# A minibinder on a bacterial JAB domain

The starting design was a 71-residue minibinder that laid two helices and their connecting loop against a bacterial JAB domain-containing protein.

Target sequence: MAVKSVVLNRTLAQQFVNEVKAQYPKKAFGFFLSNERSGAPTEYIIMKEDQKDNMMDKFYDYGNYYLDHKDAGFLTSPEETVRVEKYIRNSHLHKVGVFHSHQRHPAILAKVDVDLHPSPEVWHLLISLRTVEYPQIRIFSVDSAKRVGEVDIQYTS

Starting binder sequence: MTERERQMRELANMILIHFVVFADTLPPDEAKAKLRKHVAILAKGFGATDKEMADVMKSLPPDVPQDLYGN

The two are predicted to dock like this:
Amino acid sequence: MAVKSVVLNRTLAQQFVNEVKAQYPKKAFGFFLSNERSGAPTEYIIMKEDQKDNMMDKFYDYGNYYLDHKDAGFLTSPEETVRVEKYIRNSHLHKVGVFHSHQRHPAILAKVDVDLHPSPEVWHLLISLRTVEYPQIRIFSVDSAKRVGEVDIQYTS
Amino acid sequence: MTERERQMRELANMILIHFVVFADTLPPDEAKAKLRKHVAILAKGFGATDKEMADVMKSLPPDVPQDLYGN
């Protein structure tokens, strides 16, 4: 039942990596989409409205109590969430993966990433920008019992 | 699983993410007020009925307040 490998088109992957690098040091998160449920991704969406970064200056004192969730702060506005969901429905696409970036950590899922993973039907891509010139990309599965496996990436042209 | 059931699971996941981030970054009373506003926007955008929202709220972990939707 767990996803064992993901086919990833090289041109799509390069576009994705370039776009994530271009907004560094801003965190990137979003979705990979396919024409087929469980299919190879045909496009991605990087969410534009990072609500958590906009809030951190206001809540410095509270931030000390919640800093252990810092890398899991993948929140866009509810308006962007609805727009993206409507786009996916109207385009007849399926979410096949979620992703987020790590600025200072390797491409390894933290406990909070596992706890917040939305569904065993999608995989989770991490792109680590710890060495920005050589981003590390890894893909993981998270099953219904929150057990993590690593998924092989098969790059195609 | 039906497509409607997938949609409601997506809605539940979005509510959970909003809760985690707001609890992580805001004072409790402000977090709850803002979360209620975001849940209302999400429910309307997904076209969720009140019954569906009751089921969605019940599906969330026990730490999530149950009074985030409705009056």
């Amino acid at each position: 039942m767990a996803v064992k490998s993901v086919v990833l088109n090289r041109t799509l992957a390069q576009q994705f990596v370039n776009e994530v690098k271009a907004q560094y040091p801003k965190k990137a998160f979003g979705f990979f989409l396919s024409n087929e449920r469980s299919g190879a991704p045909t496009e991605y969406i990087i969410m534009k409205e990072d609500q958590k970064d906009n809030m951190m200056d206001k809540f410095y004192d509270y931030g000390n109590y919640y800093l252990d969730h810092k890398d899991a702060g993948f929140l866009t506005s509810p308006e962007e969430t609805v727009r993206v969901e409507k786009y996916i429905r109207n385009s007849h696409l399926h979410k096949v993966g979620v992703f987020h970036s790590h600025q200072r950590h390797p491409a390894i899922l933290a406990k909070v990433d596992v706890d917040l993973h939305p569904s065993p039907e999608v995989w989770h891509l991490l792109i680590s920008l710890r060495t920005v010139e050589y981003p590390q990309i890894r893909i993981f599965s998270v099953d219904s019992a929150k057990r993590v496996g690593e998924v092989d990436i098969q790059y195609t042209s | 699983m039906t497509e409607r059931e997938r949609q409601m699971r997506e809605l539940a996941n979005m509510i959970l993410i909003h809760f985690v981030v707001f609890a992580d970054t805001l004072p409790p009373d402000e977090a709850k007020a803002k979360l209620r506003k975001h849940v209302a926007i999400l429910a309307k955008g997904f076209g969720a009925t009140d019954k569906e929202m009751a089921d969605v709220m019940k599906s969330l972990p026990p730490d999530v307040p149950q009074d985030l939707y409705g009056n």

All structures here were predicted, and every verdict on binding was computed from them rather than measured.

Helix 1 made most of the contacts. Binder residues I17, H18, V21 and F22 gathered around target L75, while L16 and V20 rested on target L116. Binder E3, R6 and E10 formed salt bridges with target R37, E121 and K95, respectively. The loop reached target M55 and Y62, and helix 2 lay along the target helix bearing P78, T81 and E85.

Each variant was built from and compared with the reference, the best design up to that point. Residues belong to the binder unless marked as the target's.

## The middle of helix 1 and the loop

For binding the target, I17M+P27L was predicted to be detrimental. I17 had rested against target L75 and P27 against target Y62, but the variant could not be placed reliably. Trading a branched side chain and a rigid proline for more flexible residues may have loosened either contact.

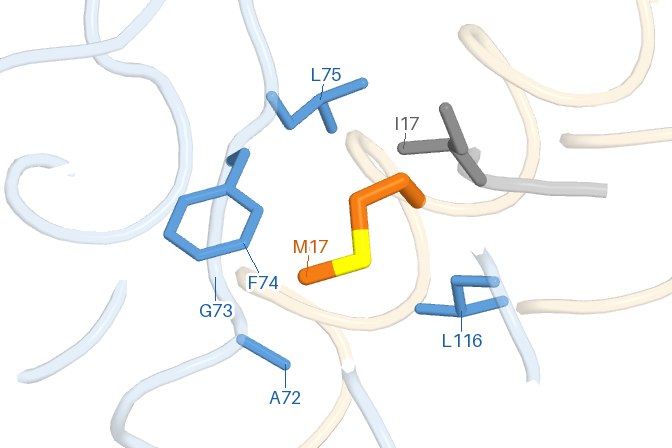
I17M, overlaid on the earlier pose near target F74, L75 and L116, with the old side chain gray, the new one orange and target residues blue. The close-ups each come from a single predicted structure, whose polar contacts are dashed; some don't hold up in repeat predictions, and the text doesn't count them.

H18Q+P27D destabilized the modelled complex. The histidine ring had lain on target L75 and the proline on target Y62, and no dependable pose emerged without them. An amide and a carboxylate plausibly made poorer partners for those largely nonpolar side chains.

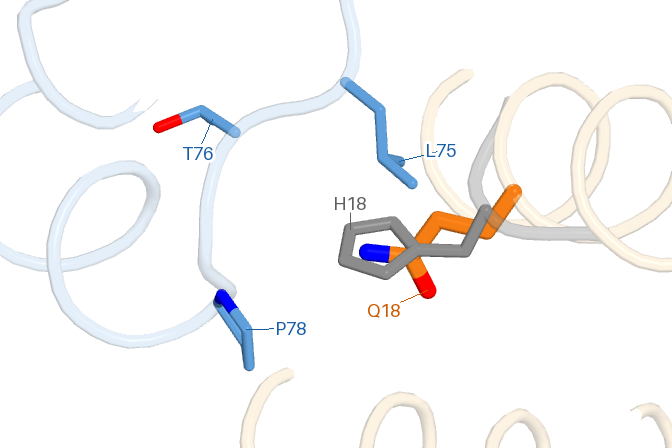
H18Q beside target L75, T76 and P78.

Upon L16V, the complex was predicted to form less readily. Leucine had leaned on target L116, whereas the variant's placement was uncertain. Valine is also hydrophobic but shorter, which suggests that reach mattered here.

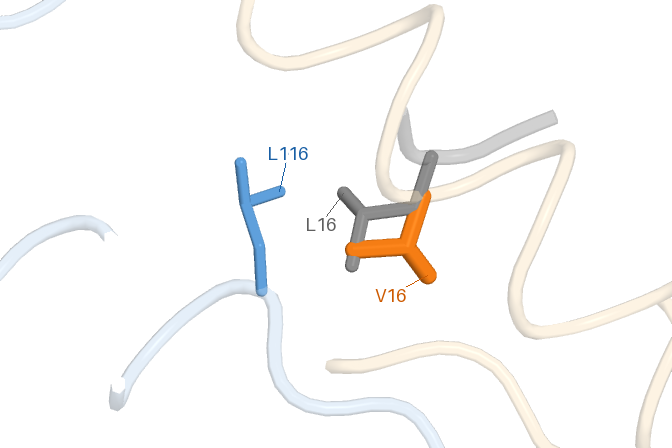
L16V next to target L116.

With L26K+F46D, the binder was expected to grip the target more loosely than the reference did. L26 had touched target M55, and F46 target E85. Both nonpolar residues became charged, and aspartate could have been repelled by that glutamate, though there was no trustworthy pose to check.

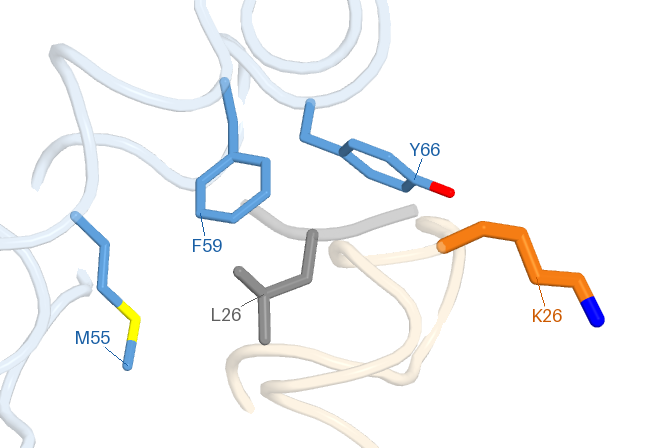
L26K, overlaid on the earlier pose near target M55, F59 and Y66.

In the A23K variant, predicted recognition of the target was greatly improved. Alanine had only grazed target Y66, and lysine made no consistent target contact. Elsewhere, F46 gained a backbone hydrogen bond with target R89, and E10 no longer sat near the like charge of target E85, although R4 approached that of target R89. The benefit was probably indirect, perhaps a change in how the binder sat. This variant became the reference.

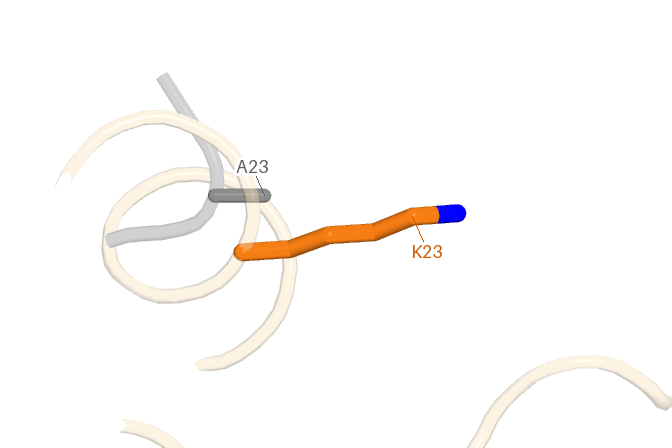
A23K, with no target residue near enough to be drawn.

## Helix 2 and the flanks of helix 1

As far as predicted binding went, L26D+L42H was strongly detrimental. L26 had covered target M55, and L42 had fitted against target P78 and T81. No convincing pose remained, consistent with the cost of putting polar groups at hydrophobic contacts.

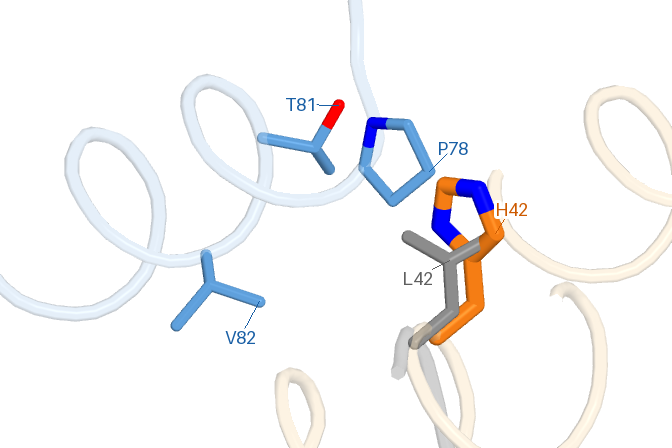
L42H facing target P78, T81 and V82.

R9W+L16F greatly destabilized the computed complex. R9 had hydrogen-bonded to target S119 and L16 had met target L116, but the variant's position was unresolved. The lost hydrogen bond or crowding by either aromatic group could have been responsible.

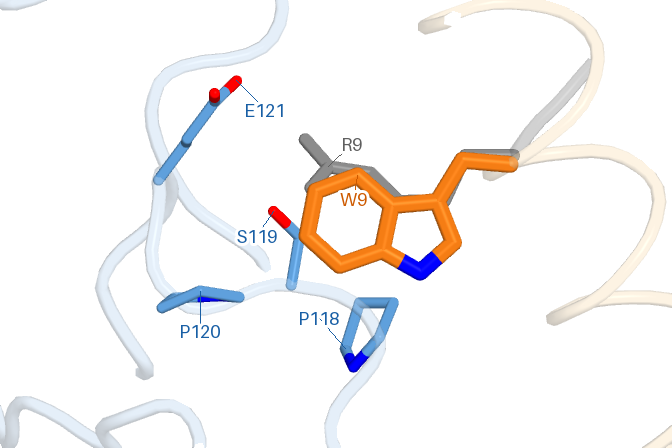
R9W beside the target loop from P118 to E121.

Upon H38Q, the complex was expected to form far less readily. Glutamine still touched target P78, as histidine had, but F46 lost its backbone hydrogen bond with target R89. A flat ring against the proline may have held helix 2 in a way that a flexible amide could not.

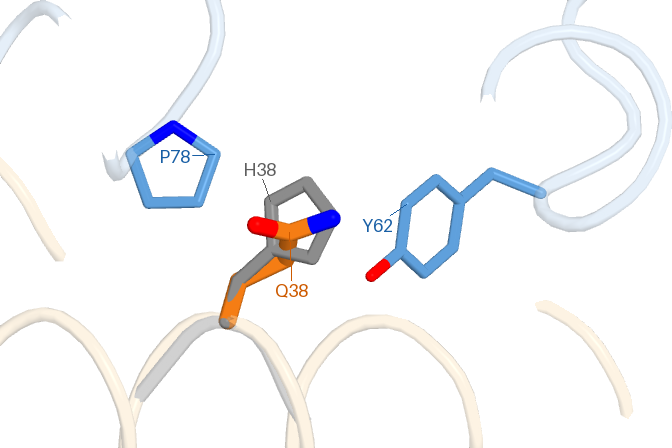
H38Q near target Y62 and P78, with the old binder overlaid on the new pose.

Once F46Y was made, the modelled grip was looser than that of the reference. Tyrosine kept the contact with target E85 but lost the backbone hydrogen bond with target R89, while I41 gained contact with target E79. Accommodating the added hydroxyl may have nudged helix 2.

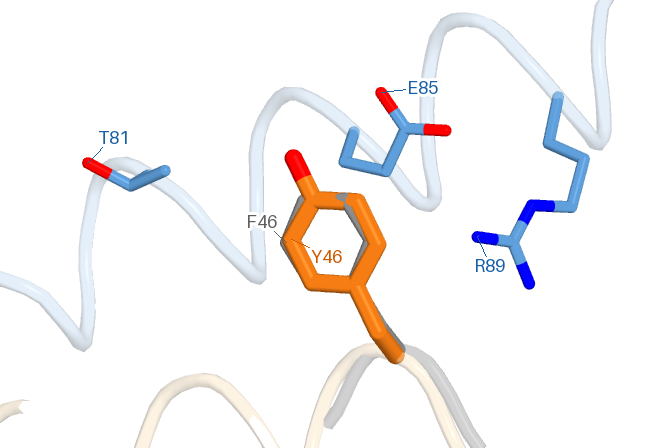
F46Y against target T81, E85 and R89.

In the N13M+T25I variant, computed recognition was far poorer than in the reference. M13 kept the contact with target P118 and added target L116. T25 had touched target M55 and F59, whereas I25 met target K52, M55, M56 and Y66, making a backbone hydrogen bond with the last. V21, P27 and K34 also gained partners, so the contacts do not explain the decline.

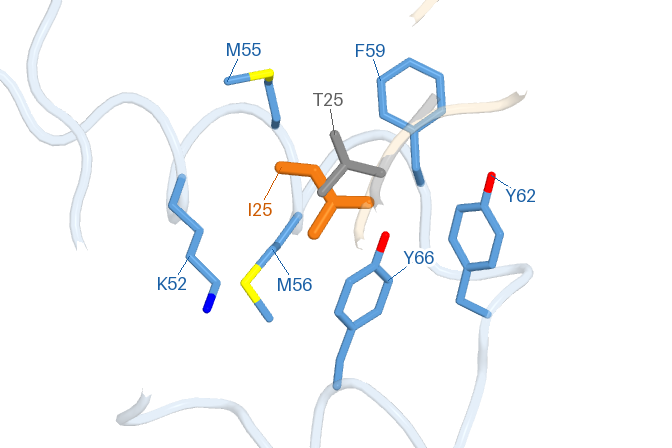
T25I among target K52, M55, M56 and Y66.

## Polar contacts and the rim of the interface

For predicted binding, R6H+H18R was roughly neutral, and the reference stayed. H6 replaced a like-charge approach to target R37 with a hydrogen bond, but gave up the salt bridge to target E121. R18 remained on target L75 and added hydrogen bonds to target T81 and the backbone of target T76. F46 lost its backbone bond with target R89, so gains and losses may have cancelled.

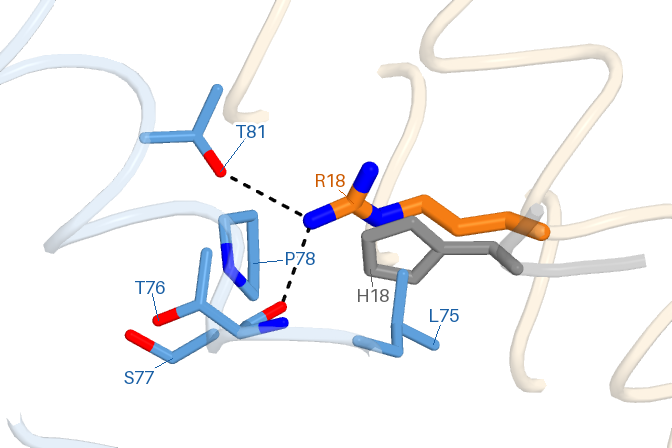
H18R near target L75, T76 and T81.

D24E+G45E severely destabilized the predicted complex. D24 had only brushed target F59, and G45 target V82 and K86, yet the variant had no reliable placement. Glycine may have left room for helix 2 to approach, though its role was not tested separately.

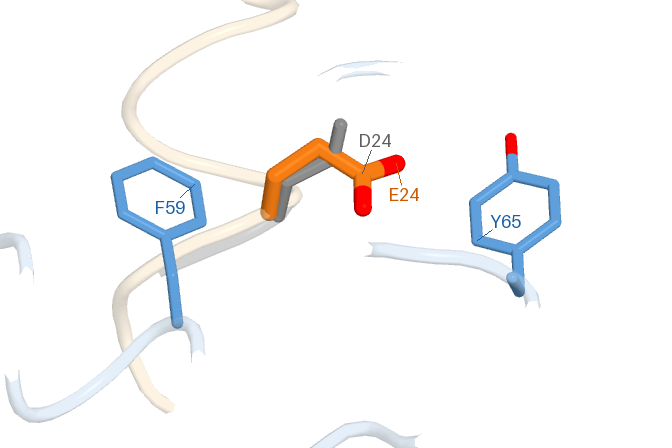
D24E, overlaid on the earlier pose near target F59 and Y65.

Upon R9Y+H38V, the modelled complex formed far less readily. Y9 lost arginine's hydrogen bond to target S119 and found no lasting partner. V38 still touched target P78, but F22 came away from target L75. As with H38Q, merely touching the proline may have been insufficient, although R9Y could also have contributed.

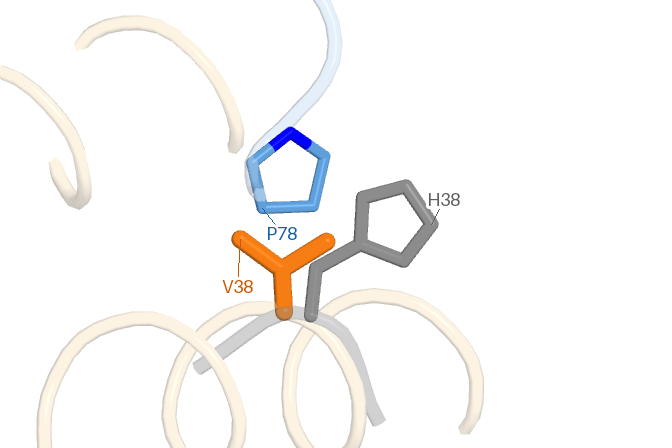
H38V against target P78.

With R9S+F46D, the binder was predicted to grip far more loosely than the reference did. S9 no longer reached target S119. D46 formed a salt bridge with target R89 in place of the backbone bond and the ring's contact with target E85. E10 again neared target E85, while R4 left target R89. The new charge pair apparently did not repay the lost packing and hydrogen bonds.

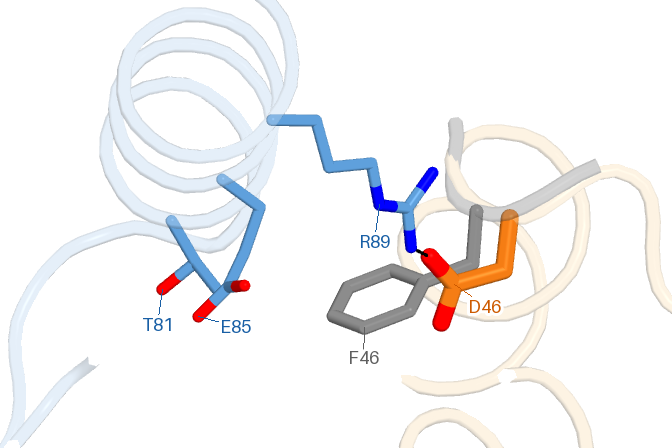
F46D beside target T81, E85 and R89.

In the Q7W+T25W variant, predicted recognition about equalled that of the reference, which was retained. W7 extended glutamine's contact with target R89 to target E85 and K86, and W25 added target Q51, K52 and L75 to threonine's partners. However, R6 lost its salt bridge, N13 its contact with target P118, and F46 its backbone bond. The large rings seemingly gained surface at the expense of existing interactions.

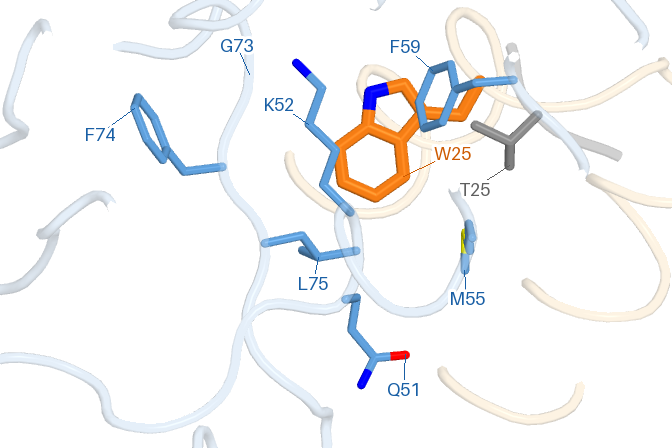
T25W among target Q51, K52, M55, F59 and L75.

## Helix 1 between target L75 and L116

As far as computed binding went, I17F was strongly detrimental. In the reference, isoleucine only skimmed target F74, L75 and L116, whereas phenylalanine pressed against them. Q7 and F46 lost their interactions with target R89, and E10 approached target E85. The larger ring may have levered the binder out of position.

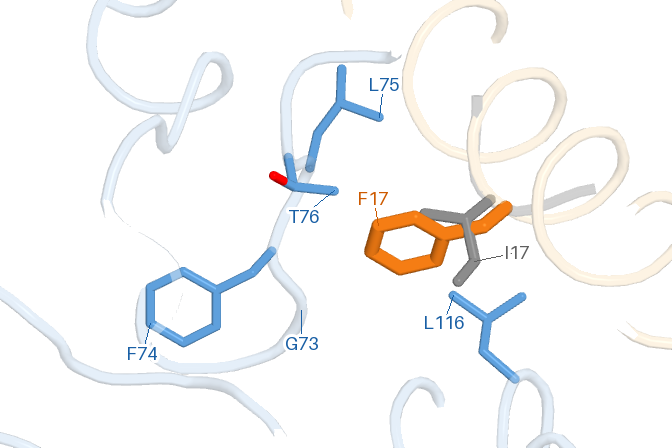
I17F amid target F74, L75 and L116.

E10D+H18R stabilized the modelled complex, and both substitutions joined A23K in the reference. D10 kept the salt bridge to target K95, despite lying near target E85. R18 again stayed on target L75 while adding hydrogen bonds to target T81 and the backbone of target T76. Arginine suits such a site because its stem can pack while its tip donates hydrogen bonds. Unlike R6H+H18R, this pair preserved the R6 salt bridge and F46 backbone bond, which may explain the difference.

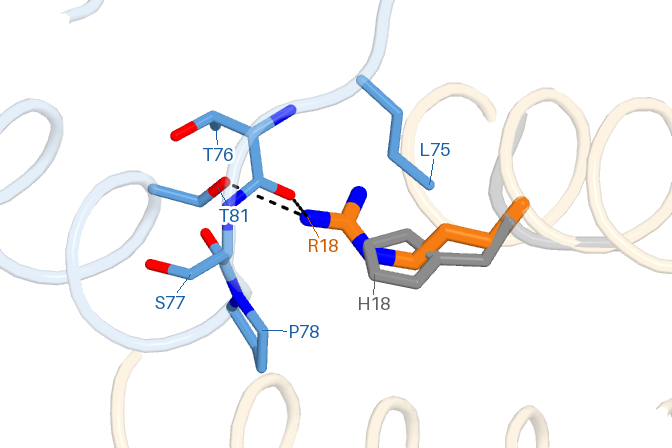
H18R alongside target L75, T76, S77 and T81.

Upon N13H+M14E, the complex was predicted to form more readily, and the variant became the reference. H13 stayed against target P118, added packing with target L116, and moved asparagine's hydrogen bond from the backbone of the former to that of the latter. E14 touched target T81 as methionine had. F46 also reached target T81, while R9 lost its hydrogen bond to target S119. Histidine's ability both to pack and to hydrogen-bond may have helped, but neither substitution was tested alone.

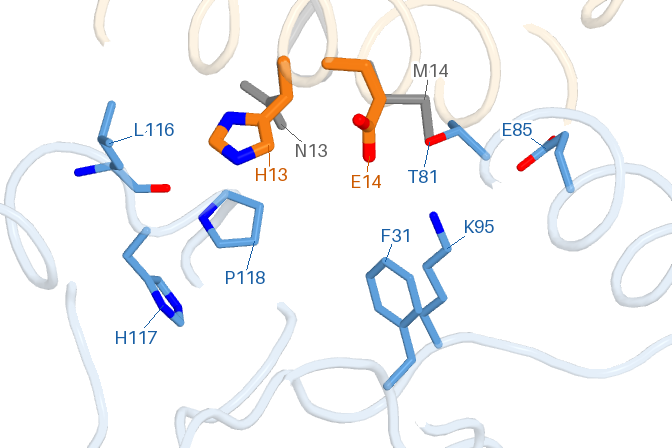
N13H+M14E with target T81, E85, K95, L116 and P118.

## The interface as a whole

The best design carried E10D+N13H+M14E+H18R+A23K and was predicted to bind far better than the start, with a confidently modelled interface.

Final binder sequence: MTERERQMRDLAHEILIRFVVFKDTLPPDEAKAKLRKHVAILAKGFGATDKEMADVMKSLPPDVPQDLYGN

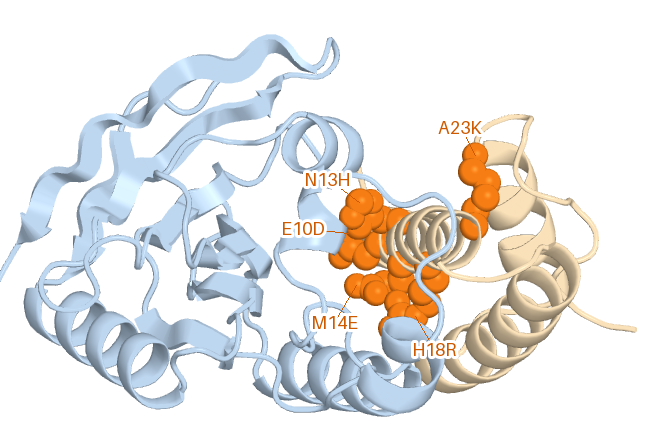
The final complex, with the target pale blue, the binder pale orange and side chains that differ from the start as orange spheres.

The predictions favored a hydrophobic face on helix 1, with V20 on target L116 and V21 and F22 on target L75. Size mattered nearby, where leucine outranked valine at 16 and isoleucine outranked phenylalanine at 17. Around this face, the favored designs combined packing with hydrogen bonds to the target's backbone through H13 and R18, which arrived together with E14 and D10, respectively. Salt bridges tied E3 to target R37, D10 to target K95, and R6 and R9 to target E121. Lysine was strongly favored over alanine at 23 despite lacking a steady partner.

On helix 2, the predictions favored H38 against target P78, nonpolar I41 and L42 beside it, and phenylalanine at 46 against target T81 and E85. They argued against glutamine at 38 and tyrosine at 46. On the less direct evidence of paired substitutions, they also disfavored replacing R9 or P27, or placing charges at 26, 45 or 46. Extra contact alone did not ensure better predicted binding, particularly when it displaced interactions already in place.